# Editing a nanobody against ParE

The target is the plasmid stabilization system protein ParE from Bacillota.

Target sequence: MSNSYKIVYYPVATEDIIGILDYISIDDPPVAYKLIDKINVSISSLALFLYKGTIPRDFYLNSKGYRMLIIDSYIVFYLVNDSSRIIEIMRVVSSRQNYKTFL

Starting nanobody, numbered sequentially along the chain: DVQLVESGGGLVQPGGSLRLSCAASGFTFSDYDMGWFRQAPGKEREFIGAIIWRINLAYYAISERGRFTISRDNSKNTLYLQMNSLRPEDTAVYYCAASRAIGSRFRSGIDIEYWGQGTLVTVSS

Predicted structure:
């Protein structure tokens, strides 16, 4: 039996992903597909490598236990919920955005 | 040829559950979103939810309150809609849809490449 955690996407994180793909697909569908593949592979790896993401320097995000998985110019914010054995995918945002206002 | 064949519709009492299936064939599924729409009598067709087949990631109408769950069986090329806590207002013809348009374009229903013929769901005592 694997000791892997379950990956759970919050609805807003799913909408973040959809919005990114919508934006890229307008001009370059193959790039959108490559990005979605890369995001999926990286997020899926968290099931075994829970703490692969880096710790944010922001005090508020750090105090809440957030970790950041960086994929190209995008940041996946997630929480490790040890009691439930769940990786909670909270947001997926551009690194160029002021993402503190979205968290 | 592309075919989308819905099944599982019927009469169900309020509070009941029903699972719809959509058997799909004739295209490369990894390039498509697949999803569900419905059309109640006298109303416009409305988006329920869809899956990005490539990564098995479901997304739903903004108004959806969690009674419906979309899933797939990749080995059977089949899309499912699990409907729980059904209400008379859920009475409609339910349509399976497939398109290379993803996300917001899929939700709009404008760029849908393939539609099934629909299956009737009636919620009534």

All structures and changes in binding described here are predictions, not measurements.

## Leu57Val/Tyr59Phe

The CDR2 mutant Leu57Val/Tyr59Phe is predicted to bind worse than the starting design, which remains the current lead. Leu57 rests against ParE Tyr9, Thr14 and Ile17, and the nanobody's Tyr59 against ParE Ile18. Valine shortens the reach and phenylalanine drops a hydroxyl, but the mutant cannot be placed reliably, so the cause is uncertain.

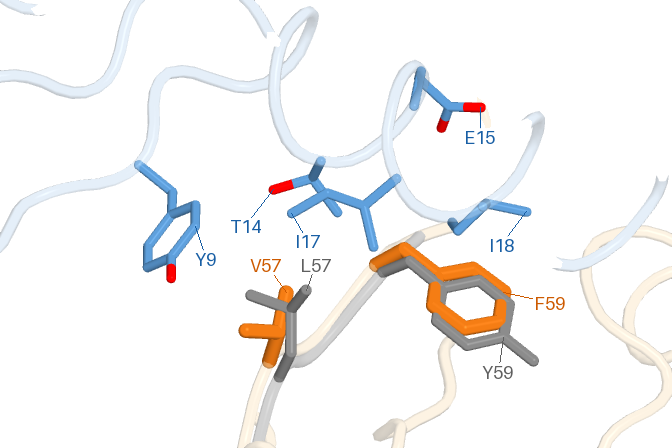
Leu57Val/Tyr59Phe, with old side chains gray, new ones orange, and ParE Tyr9, Thr14, Glu15, Ile17 and Ile18 blue. Each close-up shows one of several predicted models, with close polar atoms joined by dashes; the text goes by what most predictions agree on, which may be fewer bonds.

## Asp31Gly/Ile52Val

With Asp31Gly/Ile52Val, computed binding goes down. Position 31 in CDR1 only grazes ParE Tyr33, before and after. In CDR2, Ile52 packs against ParE Ile36, whereas the shorter valine merely brushes ParE Ile18. Lost hydrophobic packing is a plausible cause, though glycine could also loosen CDR1.

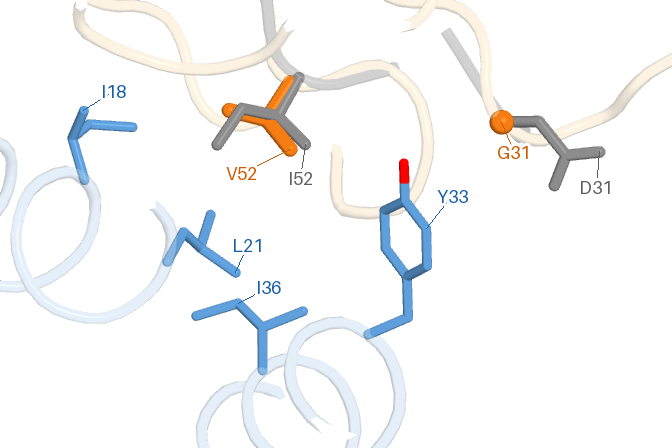
Asp31Gly/Ile52Val with ParE Ile18, Leu21, Tyr33 and Ile36.

## Ala101Ser

Ala101Ser leaves computed binding essentially unchanged and is not kept. Neither residue at this CDR3 position makes lasting contact with ParE, so the added hydroxyl probably has no partner there.

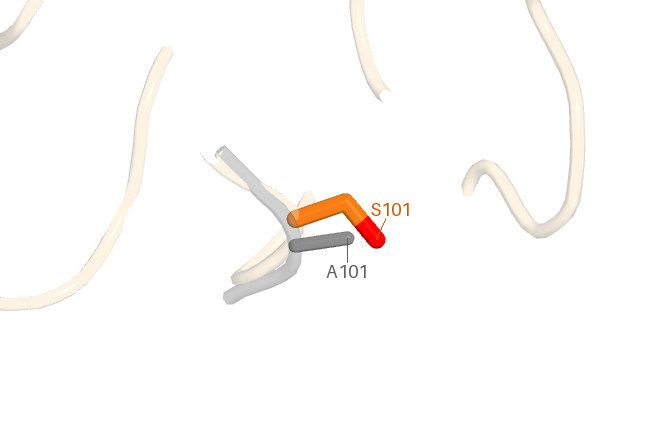
Ala101Ser, with no ParE residue near enough to draw.

## Leu57Ile/Arg107Tyr

Leu57Ile/Arg107Tyr underperforms the current lead by a wide margin in silico. Tyrosine lacks the charge behind the salt bridge from CDR3 Arg107 to ParE Glu15, and isoleucine moves the branch point of the side chain facing ParE Tyr9 and Thr14. Either could matter, and there is no dependable pose to tell them apart.

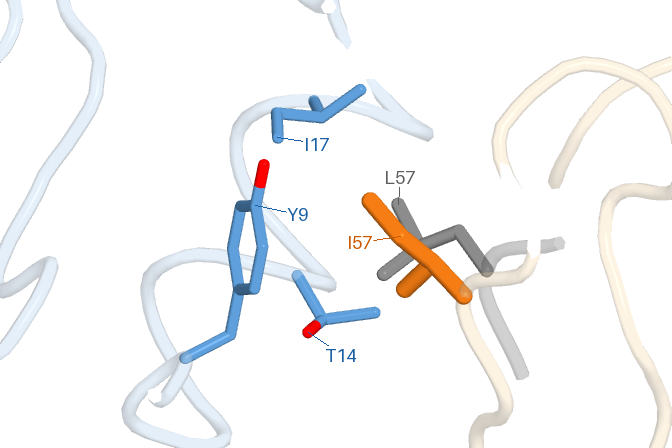
Leu57Ile beside ParE Tyr9, Thr14 and Ile17.

## Arg54Lys

Arg54Lys, in CDR2, is predicted to bind about as well as the current lead and is not adopted. Lysine preserves the salt bridge to ParE Asp37, while its packing shifts from that residue to ParE Ile36 and Asn40. Nearby hydrophobic contacts rearrange, and the nanobody's Arg107 loses its bridge to ParE Glu15. Gains and losses may simply cancel.

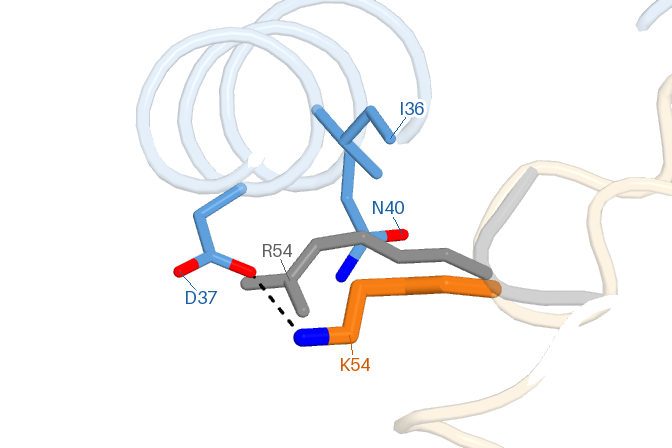
Arg54Lys with ParE Ile36, Asp37 and Asn40, the old binder overlaid on the new pose.

## Trp53Val

Trp53Val outperforms the starting design in silico and becomes the current lead. Neither side chain at this CDR2 position steadily touches the target, but its neighbours adjust. Arg54 gains packing on ParE Ile36 and a backbone hydrogen bond with ParE Asn40, and the nanobody's Ile55 reaches ParE Ile17. Meanwhile, its Ile52 and Leu57 let go of ParE Ile36 and Ile17, respectively. The benefit looks indirect: removing the bulky indole may let the loop settle differently.

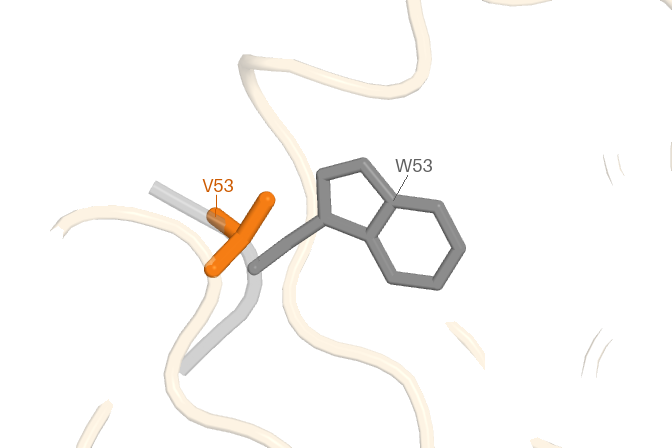
Trp53Val, with no ParE residue close enough to show.

## Arg54Lys/Ala101Ser

Adding Arg54Lys/Ala101Ser to the Val53 design lowers computed binding. In the current lead, Arg54 lies against ParE Tyr33 and Ile36, bridges to Asp37 and has a backbone hydrogen bond with Asn40. Lysine retains only the Tyr33 contact. The nanobody's Ser101 still has no stable partner on the target, so suspicion falls on position 54.

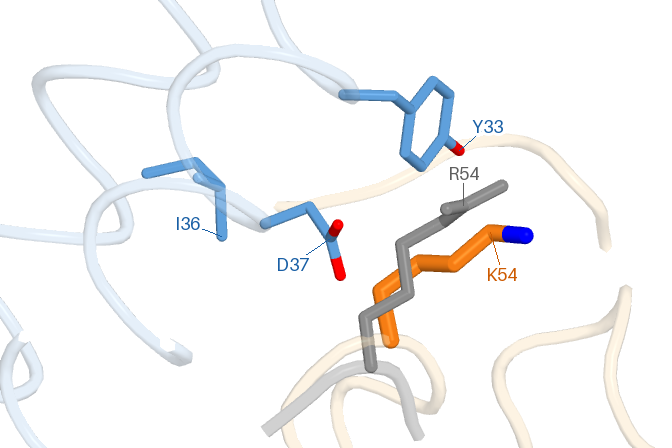
Arg54Lys near ParE Tyr33, Ile36 and Asp37.

## Arg54Val/Leu57Pro

Arg54Val/Leu57Pro is predicted to bind far worse, and its placement is unreliable. Valine cannot form the salt bridge to ParE Asp37. Proline replaces the leucine that covers ParE Tyr9 and Thr14 and constrains the backbone, so both edits could disrupt CDR2's hold.

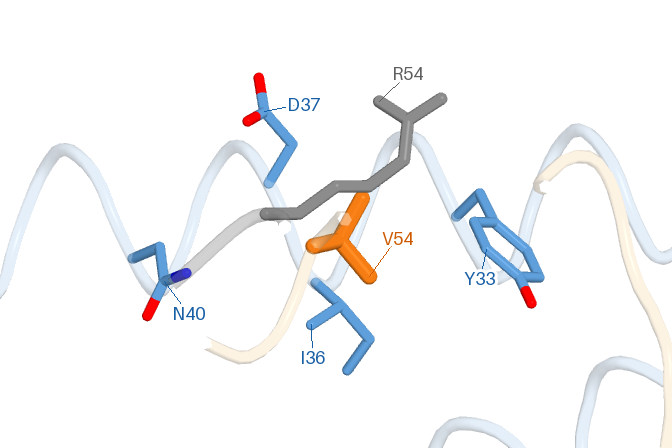
Arg54Val with ParE Tyr33, Ile36, Asp37 and Asn40.

## Leu57Ile/Ile102Tyr

For Leu57Ile/Ile102Tyr, computed binding falls sharply. Ile57 still meets ParE Tyr9 and Thr14. In CDR3, Ile102 touches ParE Leu21 and Tyr33, but tyrosine keeps only the latter, and the nanobody's Arg100 loses its backbone hydrogen bond with that same Tyr33. The large ring may fit poorly between these helical residues, although Ile57 may share the blame.

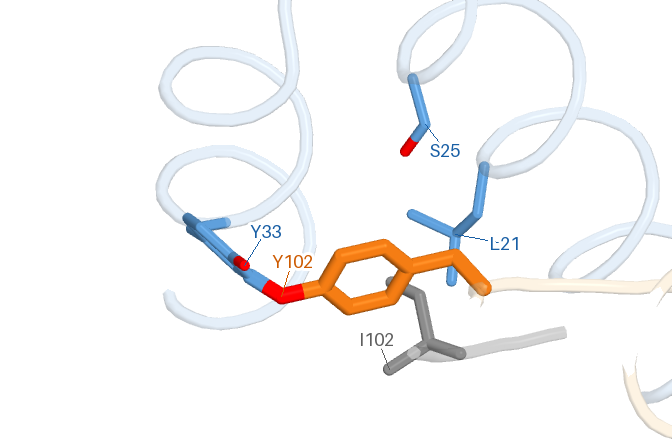
Ile102Tyr among ParE Leu21, Ser25 and Tyr33.

## Gly103Val/Arg107His

The CDR3 mutant Gly103Val/Arg107His strongly underperforms in silico and yields no trustworthy pose. Gly103 skims ParE Ile18 and Asp22, where a branched side chain may lack room. Histidine, shorter than arginine and mostly neutral, is unlikely to sustain the salt bridge to ParE Glu15.

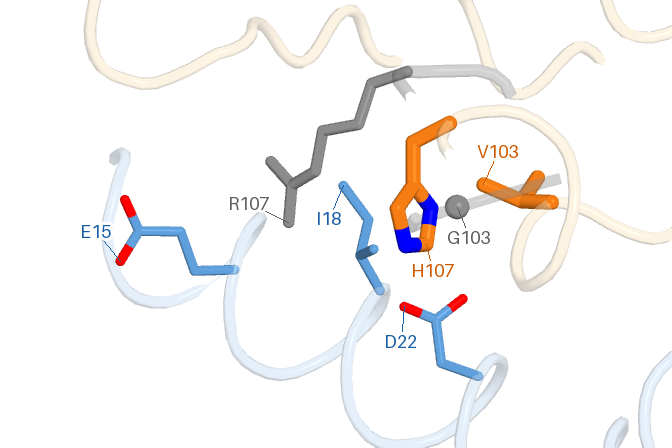
Gly103Val/Arg107His with ParE Glu15, Ile18 and Asp22.

## Leu57Val/Tyr59Arg

Leu57Val/Tyr59Arg is predicted to bind much worse than the current lead. Tyr59 lies on ParE Thr14 and Ile18, so arginine would bring a charge to a largely nonpolar patch just as valine shrinks the neighbouring side chain. This remains an inference, since the mutant's position on ParE is unresolved.

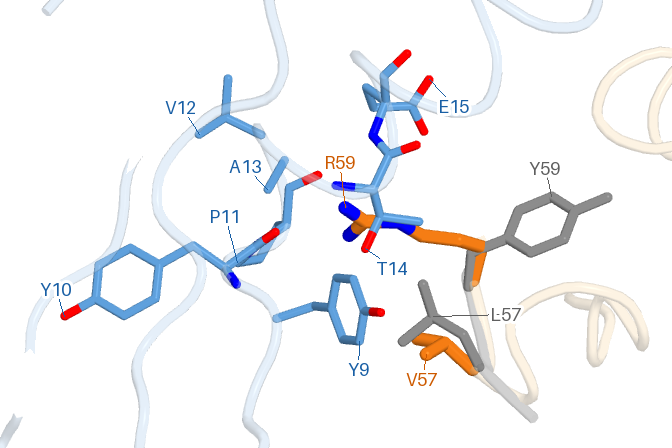
Leu57Val/Tyr59Arg overlaid on the earlier design's pose, with ParE Tyr9 through Glu15.

## Arg54Lys on the Val53 design

Arg54Lys alone, now beside Val53, underperforms the current lead in silico. Arginine's packing, salt bridge and hydrogen bond give way to glancing contacts with ParE Asp37 and Asn40. The same edit is neutral beside Trp53, so lysine's fit appears to depend on its surroundings. It could also account for the Arg54Lys/Ala101Ser result without any effect of serine.

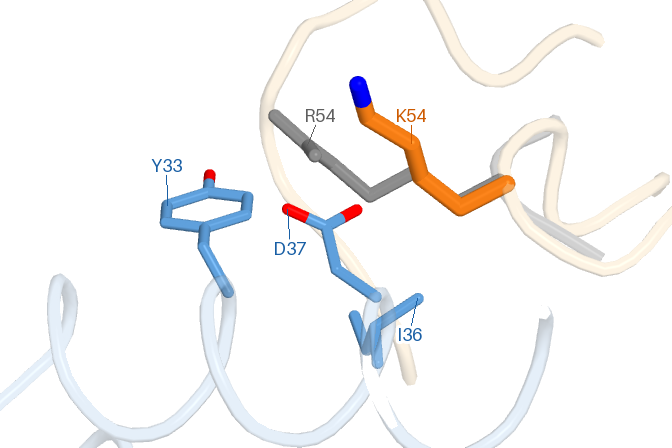
Arg54Lys alongside ParE Tyr33, Ile36 and Asp37.

## Leu57Glu/Tyr59Phe

With Leu57Glu/Tyr59Phe, computed binding drops steeply, and no reliable complex emerges. Glutamate would put a carboxylate where leucine covers ParE Tyr9 and Thr14, probably at a high cost in shedding water. Phenylalanine keeps a ring for ParE Ile18, but the effect of its missing hydroxyl is not isolated.

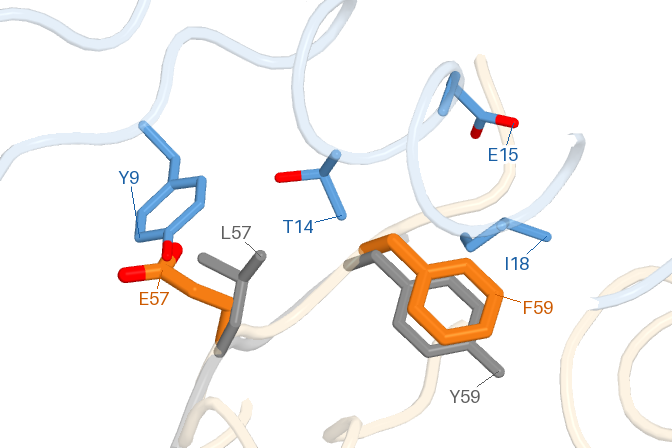
Leu57Glu/Tyr59Phe with ParE Tyr9, Thr14, Glu15 and Ile18.

## Asp33Thr/Arg54Lys

Asp33Thr/Arg54Lys is predicted to bind far better, and both edits join Val53 in the current lead. Lys54 bridges to ParE Asp37, as arginine did, and lies along ParE Ile36 and Asn40. The nanobody's Ile52 regains ParE Ile36, while its Ile55 trades ParE Ile17 and Ile36 for Ile39 and a backbone hydrogen bond with the strand residue Tyr9. In CDR3, Ser104 gives up a hydrogen bond to ParE Asp22.

Because Arg54Lys alone is unfavourable on this background, Asp33Thr makes the difference, at least alongside lysine. Yet this CDR1 position has no persistent target contact in either form. Removing its negative charge may free Lys54 to face ParE Asp37, or may reshape the loops.

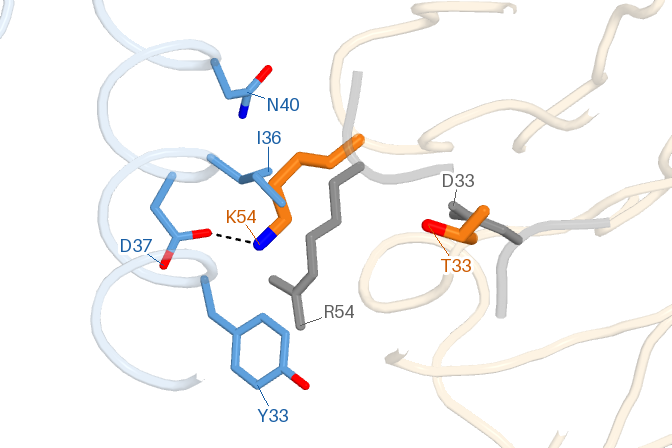
Asp33Thr/Arg54Lys with ParE Tyr33, Ile36, Asp37 and Asn40.

## Lys54Arg/Leu57Ile

Lys54Arg/Leu57Ile underperforms the current lead heavily in silico. Arginine keeps the bridge to ParE Asp37, and isoleucine touches ParE Tyr9, Thr14, Ile17 and Ile18 just as leucine does. The nanobody's Ile55 loses its backbone hydrogen bond with ParE Tyr9, but other contacts appear, including one from CDR3 Ile102 to ParE Ser25. The contacts do not explain so large a drop.

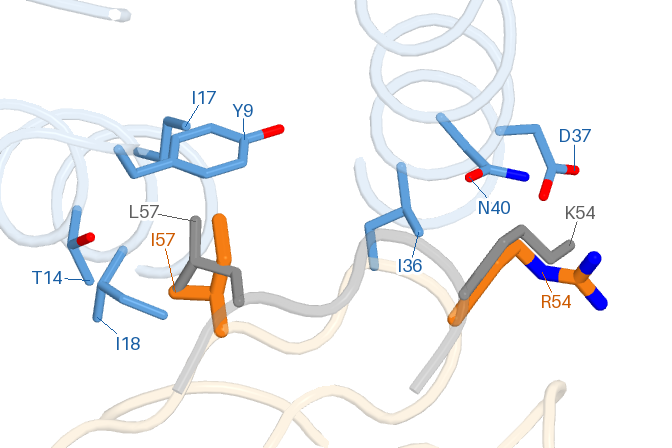
Lys54Arg/Leu57Ile with ParE Tyr9, Thr14, Ile17, Ile18, Ile36, Asp37 and Asn40.

## Arg100Gln

Arg100Gln, in CDR3, sends computed binding down and is not kept. Both residues lean on ParE Tyr33 and form a backbone hydrogen bond with it, so the contacts offer no explanation. Losing a positive charge opposite a site with several acidic residues is one possibility.

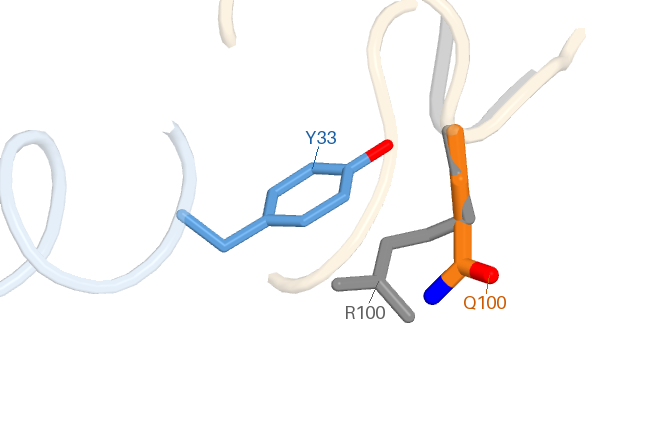
Arg100Gln next to ParE Tyr33.

## Asp33Thr/Trp53Val/Arg54Lys

The best design overall carries Asp33Thr/Trp53Val/Arg54Lys. It is predicted to bind far better than the starting nanobody, with a confidently modelled interface.

Final sequence: DVQLVESGGGLVQPGGSLRLSCAASGFTFSDYTMGWFRQAPGKEREFIGAIIVKINLAYYAISERGRFTISRDNSKNTLYLQMNSLRPEDTAVYYCAASRAIGSRFRSGIDIEYWGQGTLVTVSS

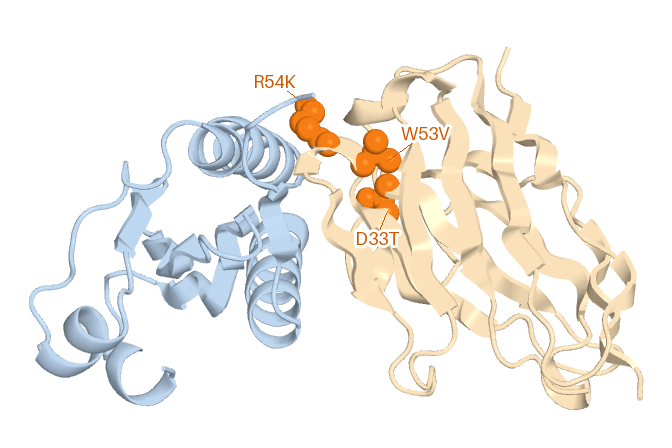
The final complex, with ParE pale blue, the nanobody pale orange, and the Asp33Thr/Trp53Val/Arg54Lys side chains as orange spheres.

The predictions favour a hydrophobic face against ParE's helices and its strand residue Tyr9. Aliphatic side chains supply most of it: the nanobody's Ile52 on ParE Ile36, its Ile55 on ParE Ile39 and Asn40, its Leu57 on ParE Tyr9, Thr14, Ile17 and Ile18, and its Ile102 on ParE Leu21 and Ile36. Its Tyr59 adds a ring against ParE Ile18.

They also favour a positive residue at nanobody position 54 for ParE Asp37, with lysine doing best alongside Thr33 and Val53, which appear to act indirectly. Backbone hydrogen bonds link the nanobody's Ile55, Arg100 and Ser104 to ParE Tyr9, Tyr33 and Asp22, respectively, and arginine is preferred to glutamine at 100.

The clearest thing to avoid is replacing the nanobody's Leu57: every mutant that does so is predicted to bind worse, though each carries a second edit. With the same caveat, the predictions discourage shortening its Ile52, replacing Tyr59 or Arg107, and enlarging Ile102 or Gly103.